Engineer: The target is a bacterial S23 ribosomal protein: MGIKRFEDIQAWQKARELVREIYKICNFGELSKDYGLKNQICRASVSCMSNIAEGFTRKSHKDFAHFLDIARGSATEVQSLLYVALDVNYINQHEFDKLYKKAEETISLIAGLTTYLRKDSS

The starting binder is a nanobody: EVQLVESGGGLVQPGGSLRLSCAASGFTLKDYHMSWVRQAPGKGLEWIGRIYYSGVTEYNPSLKSLVTISRDNSKNTLYLQMNSLRAEDTATYYCARNDLFVDSFDYWGQGTTVTVSS

Structure prediction before any mutation:
């Protein structure tokens, strides 16, 4: 495997896109004024991205997979918080669907990596 | 050895529908993300979409309304359903296995040719 940088990892790249999109909704409308929800969803999205990068630096596949589990949990947390934003009308259904789907794609990439690393535990 | 074999191509009338198959061997298809890619004559490669490990699908926005990707894990087979075919859909269609780390493909099929003409 010729991967030398966490930036080359597709799961990290997708997580970065998710973070970018989450921060877009955090800067507008009523969500921007709800500091509690805003801080929670932004933190969760960044945590997904950062845990992928941190896991990559670990020596073992088992340690990497552990950080990927945390990253996946953080992306799922983003999905849960999007329901709150929808239910209180901070985002519309179109915005919700787009962001939820981006999180699903991120989770799928993380899960594929995690399963691979656990089959090849070193 | 990993192999991907596409089938189901041929001649079809404009407005018609066609389902392509990709038989996978040498690996368990459901453990990977899988993509369809096409190449029209004289043109570059165009990514159609993928089905993720989880079953989630993602499509090229320009083709989203025209295509559906599915799989049958019991047959280790990937499918591409195409509807409302147009002349510009004439191409060689490839299935490809996505790399698990980077945004690239580690195995490709030989392709199946679809010709849309009246």
């Amino acid at each position: 495997m010729g991967i030398k940088r966490f930036e080359d990892i597709q799961a990290w790249q997708k997580a970065r896109e998710l973070v970018r999109e989450i921060y877009k909704i955090c800067n507008f409308g009523e969500l921007s004024k709800d500091y509690g929800l805003k801080n929670q969803i932004c933190r969760a999205s960044v945590s997904c991205m950062s845990n992928i990068a941190e896991g990559f630096t670990r020596k073992s596949h088992k340690d990497f997979a552990h950080f990927l589990d945390i990253a996946r949990g953080s992306a799922t947390e983003v999905q849960s918080l999007l329901y709150v934003a929808l239910d209180v009308n901070y985002i519309n259904q179109h915005e919700f669907d787009k962001l939820y789907k981006k999180a699903e794609e991120t989770i799928s990439l993380i899960a594929g990596l995690t399963t691979y690393l656990r089959k090849d535990s070193s | 050895e990993v192999q991907l074999v596409e089938s189901g191509g041929g001649l079809v009338q404009p407005g018609g529908s066609l389902r392509l198959s990709c038989a996978a061997s040498g690996f368990t298809l459901k453990d990977y993300h899988m993509s369809w890619v096409r190449q029209a004559p004289g043109k570059g490669l165009e990514w159609i979409g993928r089905i993720y490990y989880s079953g989630v699908t993602e499509y090229n926005p320009s083709l989203k309304s025209l295509v559906t990707i599915s799989r049958d894990n019991s047959k280790n087979t990937l499918y591409l359903q195409m509807n409302s075919l147009r002349a510009e859909d004439t191409a060689t269609y490839y299935c490809a296995r996505n790399d698990l780390f980077v945004d690239s493909f580690d195995y490709w099929g030989q392709g199946t040719t679809v010709t849309v003409s009246s």

Where do they meet?

Analyst: The site combines the target's helical stretches D8 to K14 and K101 to K119 with its loop residues M1 and I3. The binder's CDR1 and CDR2 loops lie mostly along the later stretch, while CDR3 reaches between that and the target's N-terminal region. Numbering is sequential along each chain, with no antibody scheme. All structures and outcomes here are computed predictions about the interface, not measurements.

Engineer: Taking the start as the baseline, what about R to N at position 50 with F to Y at position 101?

Analyst: That design scores far below it. R50 in CDR2 only grazes target Q10, whereas F101 in CDR3 nestles against target M1, I3, L113 and Y116. The variant has no reliable pose. A hydroxyl may suit that greasy patch poorly, but either mutation could be responsible.

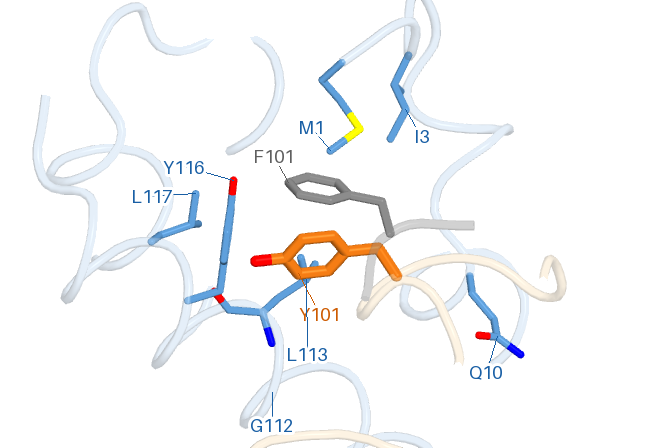
F to Y at position 101, with the old side chain gray, the new one orange and target residues, including M1, I3 and Y116, blue. Dashes in these pictures mark polar contacts in a single prediction; a bond that most other predictions lack is treated as absent in the text.

Engineer: And L to P at position 100?

Analyst: It scores level with the baseline, which stays. In CDR3, leucine rests on target G112 and Y116. Proline keeps only Y116, and binder Y53 loses its hydrogen bond to target T115, apparently at little cost.

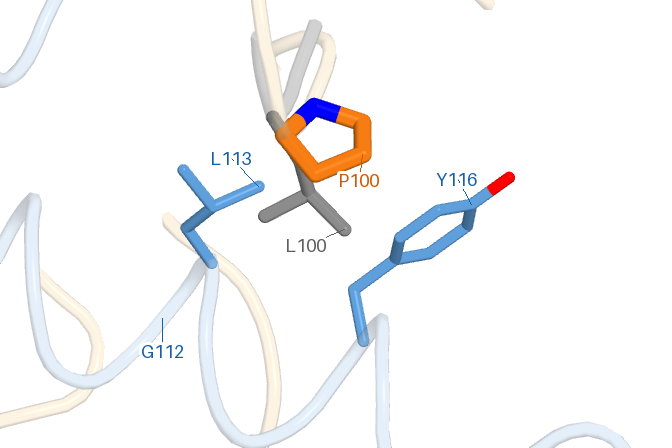
L to P at position 100, beside target G112, L113 and Y116.

Engineer: What does D to N at position 103 do?

Analyst: It is expected to help, and joins the baseline. This CDR3 residue still touches target Q10 but gives up its hydrogen bond there. The contacts don't explain the gain, though shedding a charge may make the side chain easier to bury.

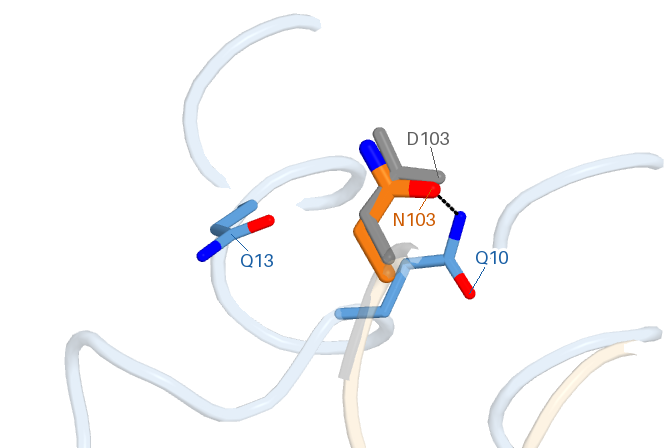
D to N at position 103, near target Q10 and Q13.

Engineer: How about H to R at position 33?

Analyst: The calculation strongly disfavors it. The CDR1 histidine lies against target L109, and with arginine the binder cannot be placed with confidence. A long, charged side chain probably fits badly beside that leucine.

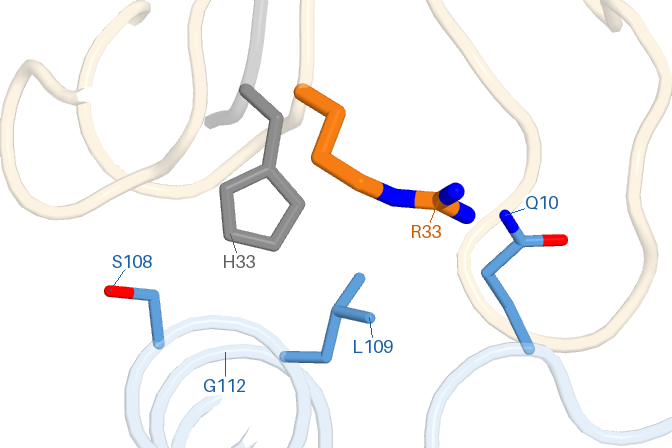
H to R at position 33, with target Q10, S108 and L109.

Engineer: Take E to R at position 58 with L to E at position 100.

Analyst: Together they score far below the baseline. E58 in CDR2 forms a salt bridge with target K14, despite sitting near the like-charged target E105. No dependable pose emerges. Arginine might repel K14, and glutamate would bring charge against target G112 and Y116, but the effects aren't separated.

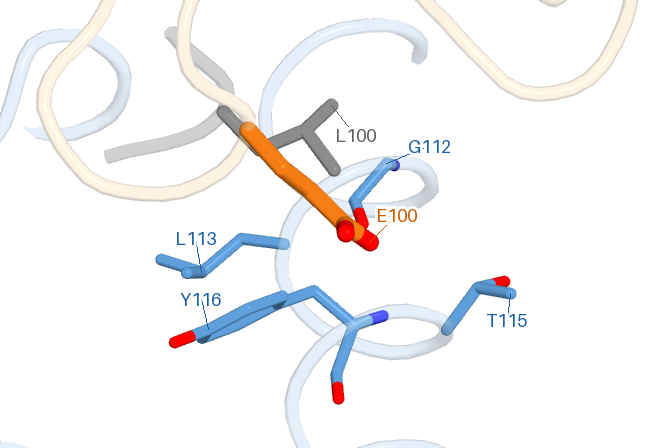
L to E at position 100, with target G112, L113 and Y116.

Engineer: What happens with Y to A at position 52?

Analyst: It is expected to hurt badly. This CDR2 ring covers target E105, S108 and L109, and the alanine design has no trustworthy pose. A methyl group presumably cannot replace that broad contact with the helix.

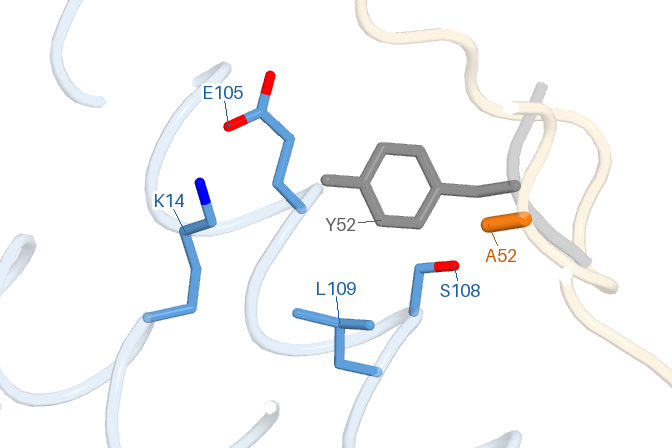
Y to A at position 52, facing target E105, S108 and L109.

Engineer: And Y to A at position 52 plus Y to T at position 53?

Analyst: That also scores far below the baseline. Binder Y53 normally lies over target A111 and G112 and hydrogen-bonds to T115. The new placement is uncertain, and since A52 alone is so costly, this says little about position 53.

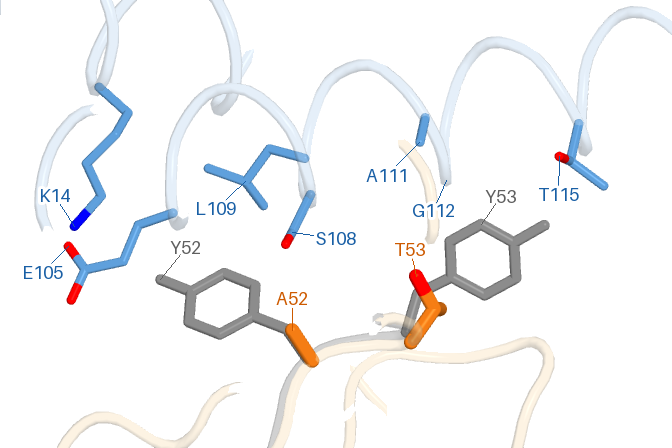
Y to A at position 52 and Y to T at position 53, along target S108, L109, A111 and T115.

Engineer: What about R to N at position 50 alone?

Analyst: The calculation disfavors it. Arginine merely brushes target Q10, while asparagine makes no steady contact and the binder sits differently. Direct contacts explain little, so R50 may instead support the neighboring loops.

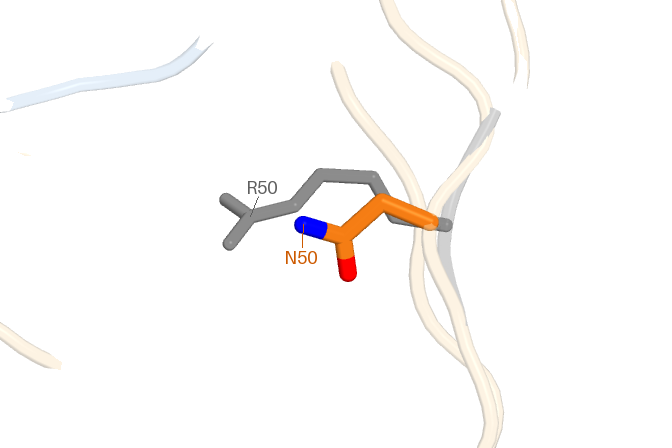
R to N at position 50, with no target residue close enough to draw.

Engineer: How does V to T at position 102 fare?

Analyst: It scores below the baseline. The CDR3 valine touches target I3 and D8, and threonine retains only I3. Their shapes are similar, which suggests a polar hydroxyl is less welcome here than a methyl.

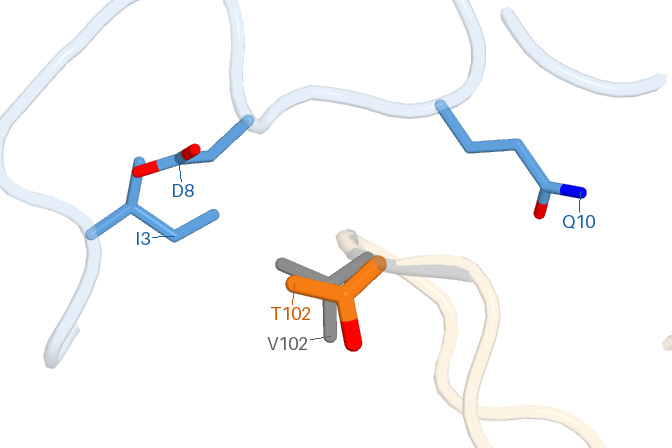
V to T at position 102, near target I3, D8 and Q10.

Engineer: And F to I at position 101?

Analyst: It scores above the baseline and is carried forward with N103. Isoleucine keeps the contacts with target M1, I3, L113 and Y116, and the backbone hydrogen bond to Q10. It drops target I9, while binder V102 and N103 ease away from target I3 and Q10. Binder L100 gains a backbone hydrogen bond to Q10, so the smaller side chain may let the loop settle better.

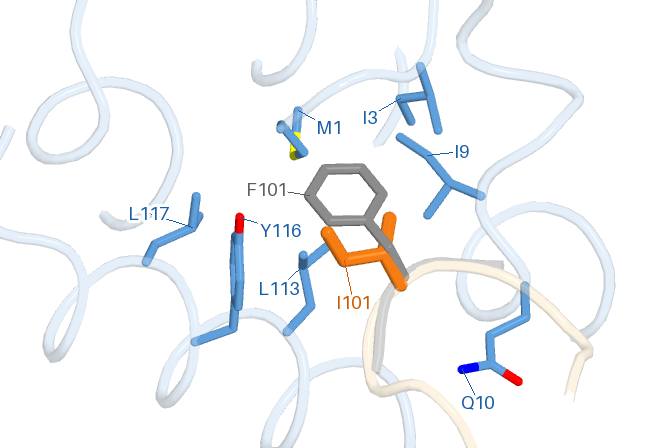
F to I at position 101, among target M1, I3, L113 and Y116.

Engineer: Consider Y to R at position 52 with N to Y at position 103.

Analyst: The pair is strongly disfavored by the calculation. It removes the ring covering target E105, S108 and L109, and adds bulk where N103 skims target Q10 and Q13. No reliable pose results. Losing Y52 is a plausible cause, though not an isolated one.

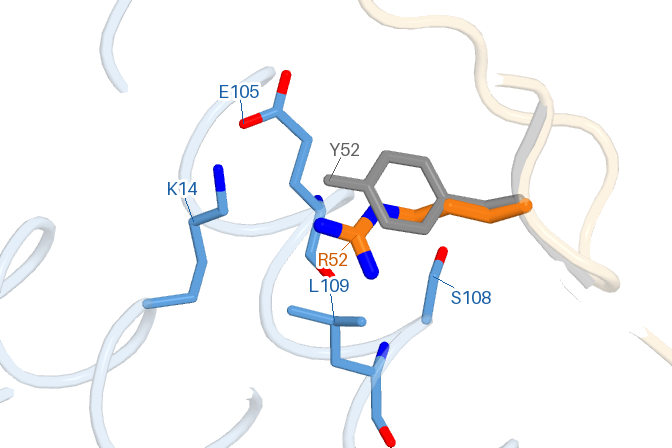
Y to R at position 52, with target K14, E105, S108 and L109.

Engineer: What of L to F at position 29 with I to L at position 101?

Analyst: The calculation favors this design, and it becomes the baseline. Position 29 in CDR1 has no steady target contact before or after. L101 keeps target M1, I3, Y116 and the Q10 backbone bond, but leaves L113. Binder D31 now touches target T115, and binder H33 and Y53 reach target S108, giving up their respective L109 contact and T115 hydrogen bond. Neither mutation can take sole credit.

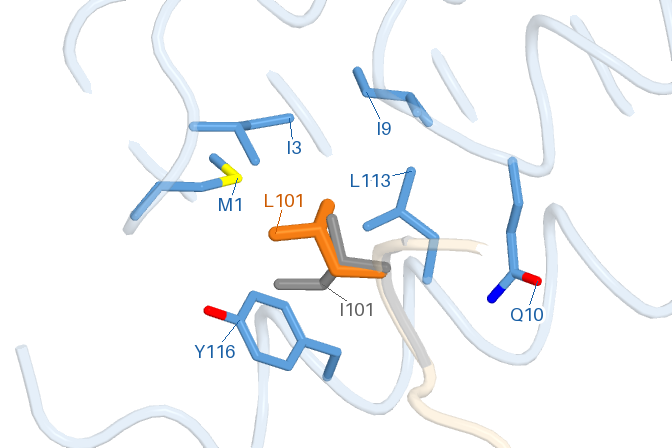
I to L at position 101, among target M1, I3, Q10 and Y116.

Engineer: And L to F at position 100?

Analyst: It scores about the same, so leucine stays. The ring adds target L113 to G112 and Y116, but binder positions 99 and 100 lose their backbone hydrogen bonds to target Q10. Among other shifts, binder R50 gains a hydrogen bond to Q10. The trades seem to cancel.

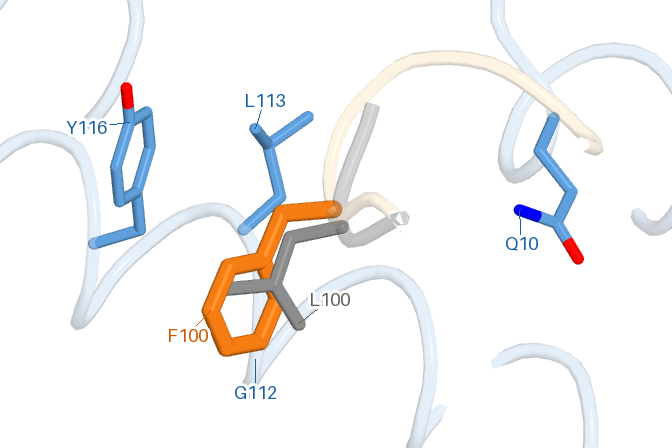
L to F at position 100, beside target Q10, G112, L113 and Y116.

Engineer: How about D to G at position 99 with L to N at position 100?

Analyst: That is expected to hurt greatly. Both original CDR3 residues make backbone hydrogen bonds to target Q10, and the variant's pose is unresolved. Glycine may loosen the loop, while asparagine offers target Y116 less nonpolar surface.

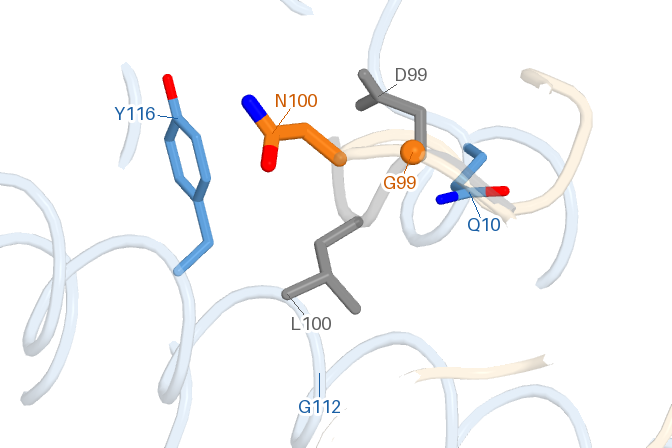
D to G at position 99 and L to N at position 100, with target Q10, G112 and Y116.

Engineer: And D to L at position 99?

Analyst: It scores far below the baseline, with no confident placement. A backbone hydrogen bond to target Q10 doesn't by itself explain the need for aspartate. Its side chain may help hold CDR3 in shape.

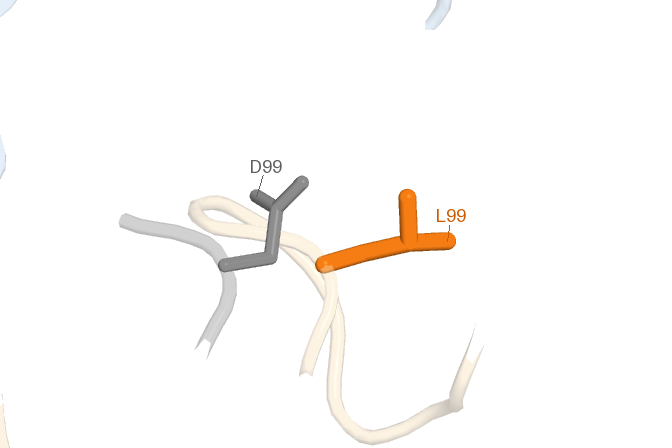
D to L at position 99, with no target residue near enough to show.

Engineer: What does V to F at position 56 do?

Analyst: It is expected to hurt. The CDR2 valine sits against target K101 and E104, and phenylalanine reaches E105 as well. A large nonpolar ring may be a poor match for that charged surface, despite the added contact.

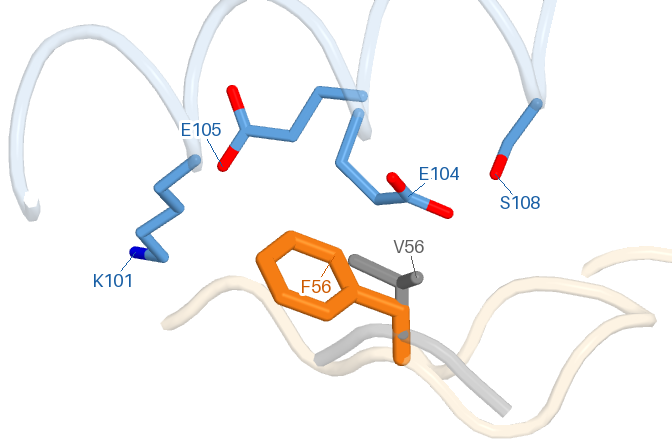
V to F at position 56, beside target K101, E104 and E105.

Engineer: Take Y to T at position 52 with L to F at position 101.

Analyst: The calculation heavily disfavors them. Both the ring over target L109 and the leucine against target M1, I3 and Y116 are replaced, leaving no dependable pose. Earlier baselines accommodate F101, so suspicion falls on position 52, without proof.

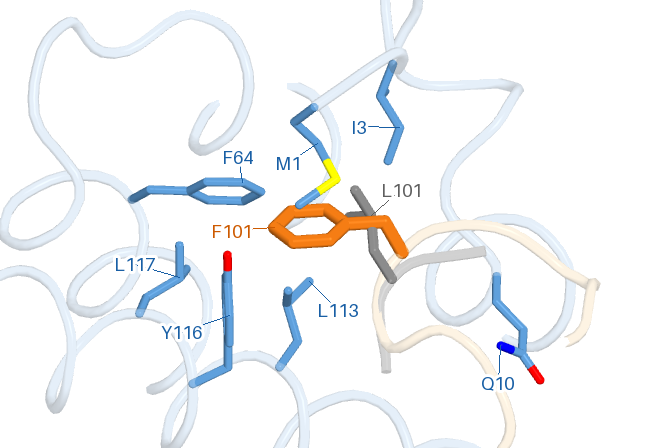
L to F at position 101, among target M1, I3, L113 and Y116.

Engineer: And Y to F at position 53 with S to T at position 54?

Analyst: The design scores on a par with the baseline and isn't kept. In CDR2, F53 holds target A111 and trades S108 for G112. T54 preserves serine's hydrogen bond to target S108 and also presses against it, while binder L100 loses its backbone bond to target Q10.

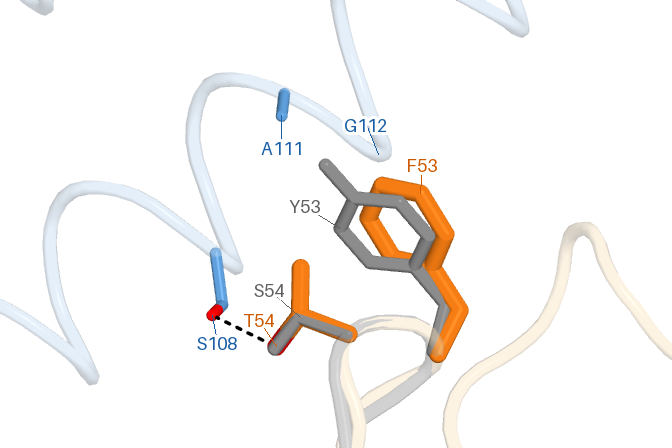
Y to F at position 53 and S to T at position 54, with target S108, A111 and G112.

Engineer: Which design comes out best overall?

Analyst: The one carrying F29, L101 and N103, which scores far above the start and has a confidently predicted interface: EVQLVESGGGLVQPGGSLRLSCAASGFTFKDYHMSWVRQAPGKGLEWIGRIYYSGVTEYNPSLKSLVTISRDNSKNTLYLQMNSLRAEDTATYYCARNDLLVNSFDYWGQGTTVTVSS

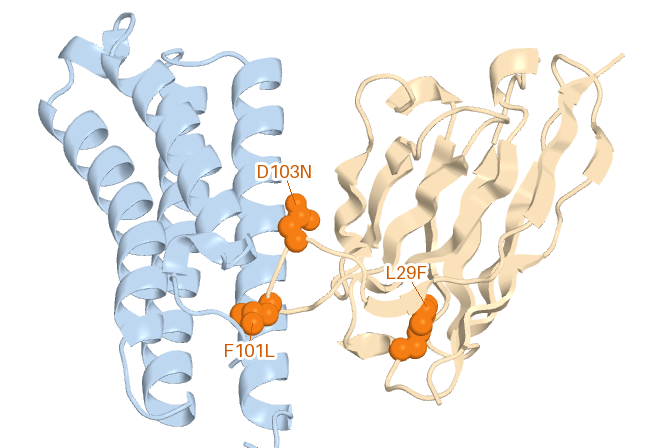
The whole final complex, with the target pale blue, the binder pale orange and side chains that differ from the start as orange spheres.

Engineer: So what does this target want from a binder?

Analyst: The predictions favor an aliphatic side chain at binder position 101 against target M1, I3 and Y116, with CDR3 positions 99 to 102 making backbone hydrogen bonds to target Q10. In that loop they prefer D99, V102 and a neutral N103, while position 100 accepts several nonpolar shapes.

Along the later helix, they favor binder Y52 and H33, a compact V56 and, less certainly, a ring at 53 and a small hydroxyl side chain at 54. Binder D31 and E58 supply modelled salt bridges to target K119 and K14. The calculation argues against removing the ring at 52, putting arginine at 33 or phenylalanine at 56, and assuming that R50 or D99 is free to change because it touches the target so little.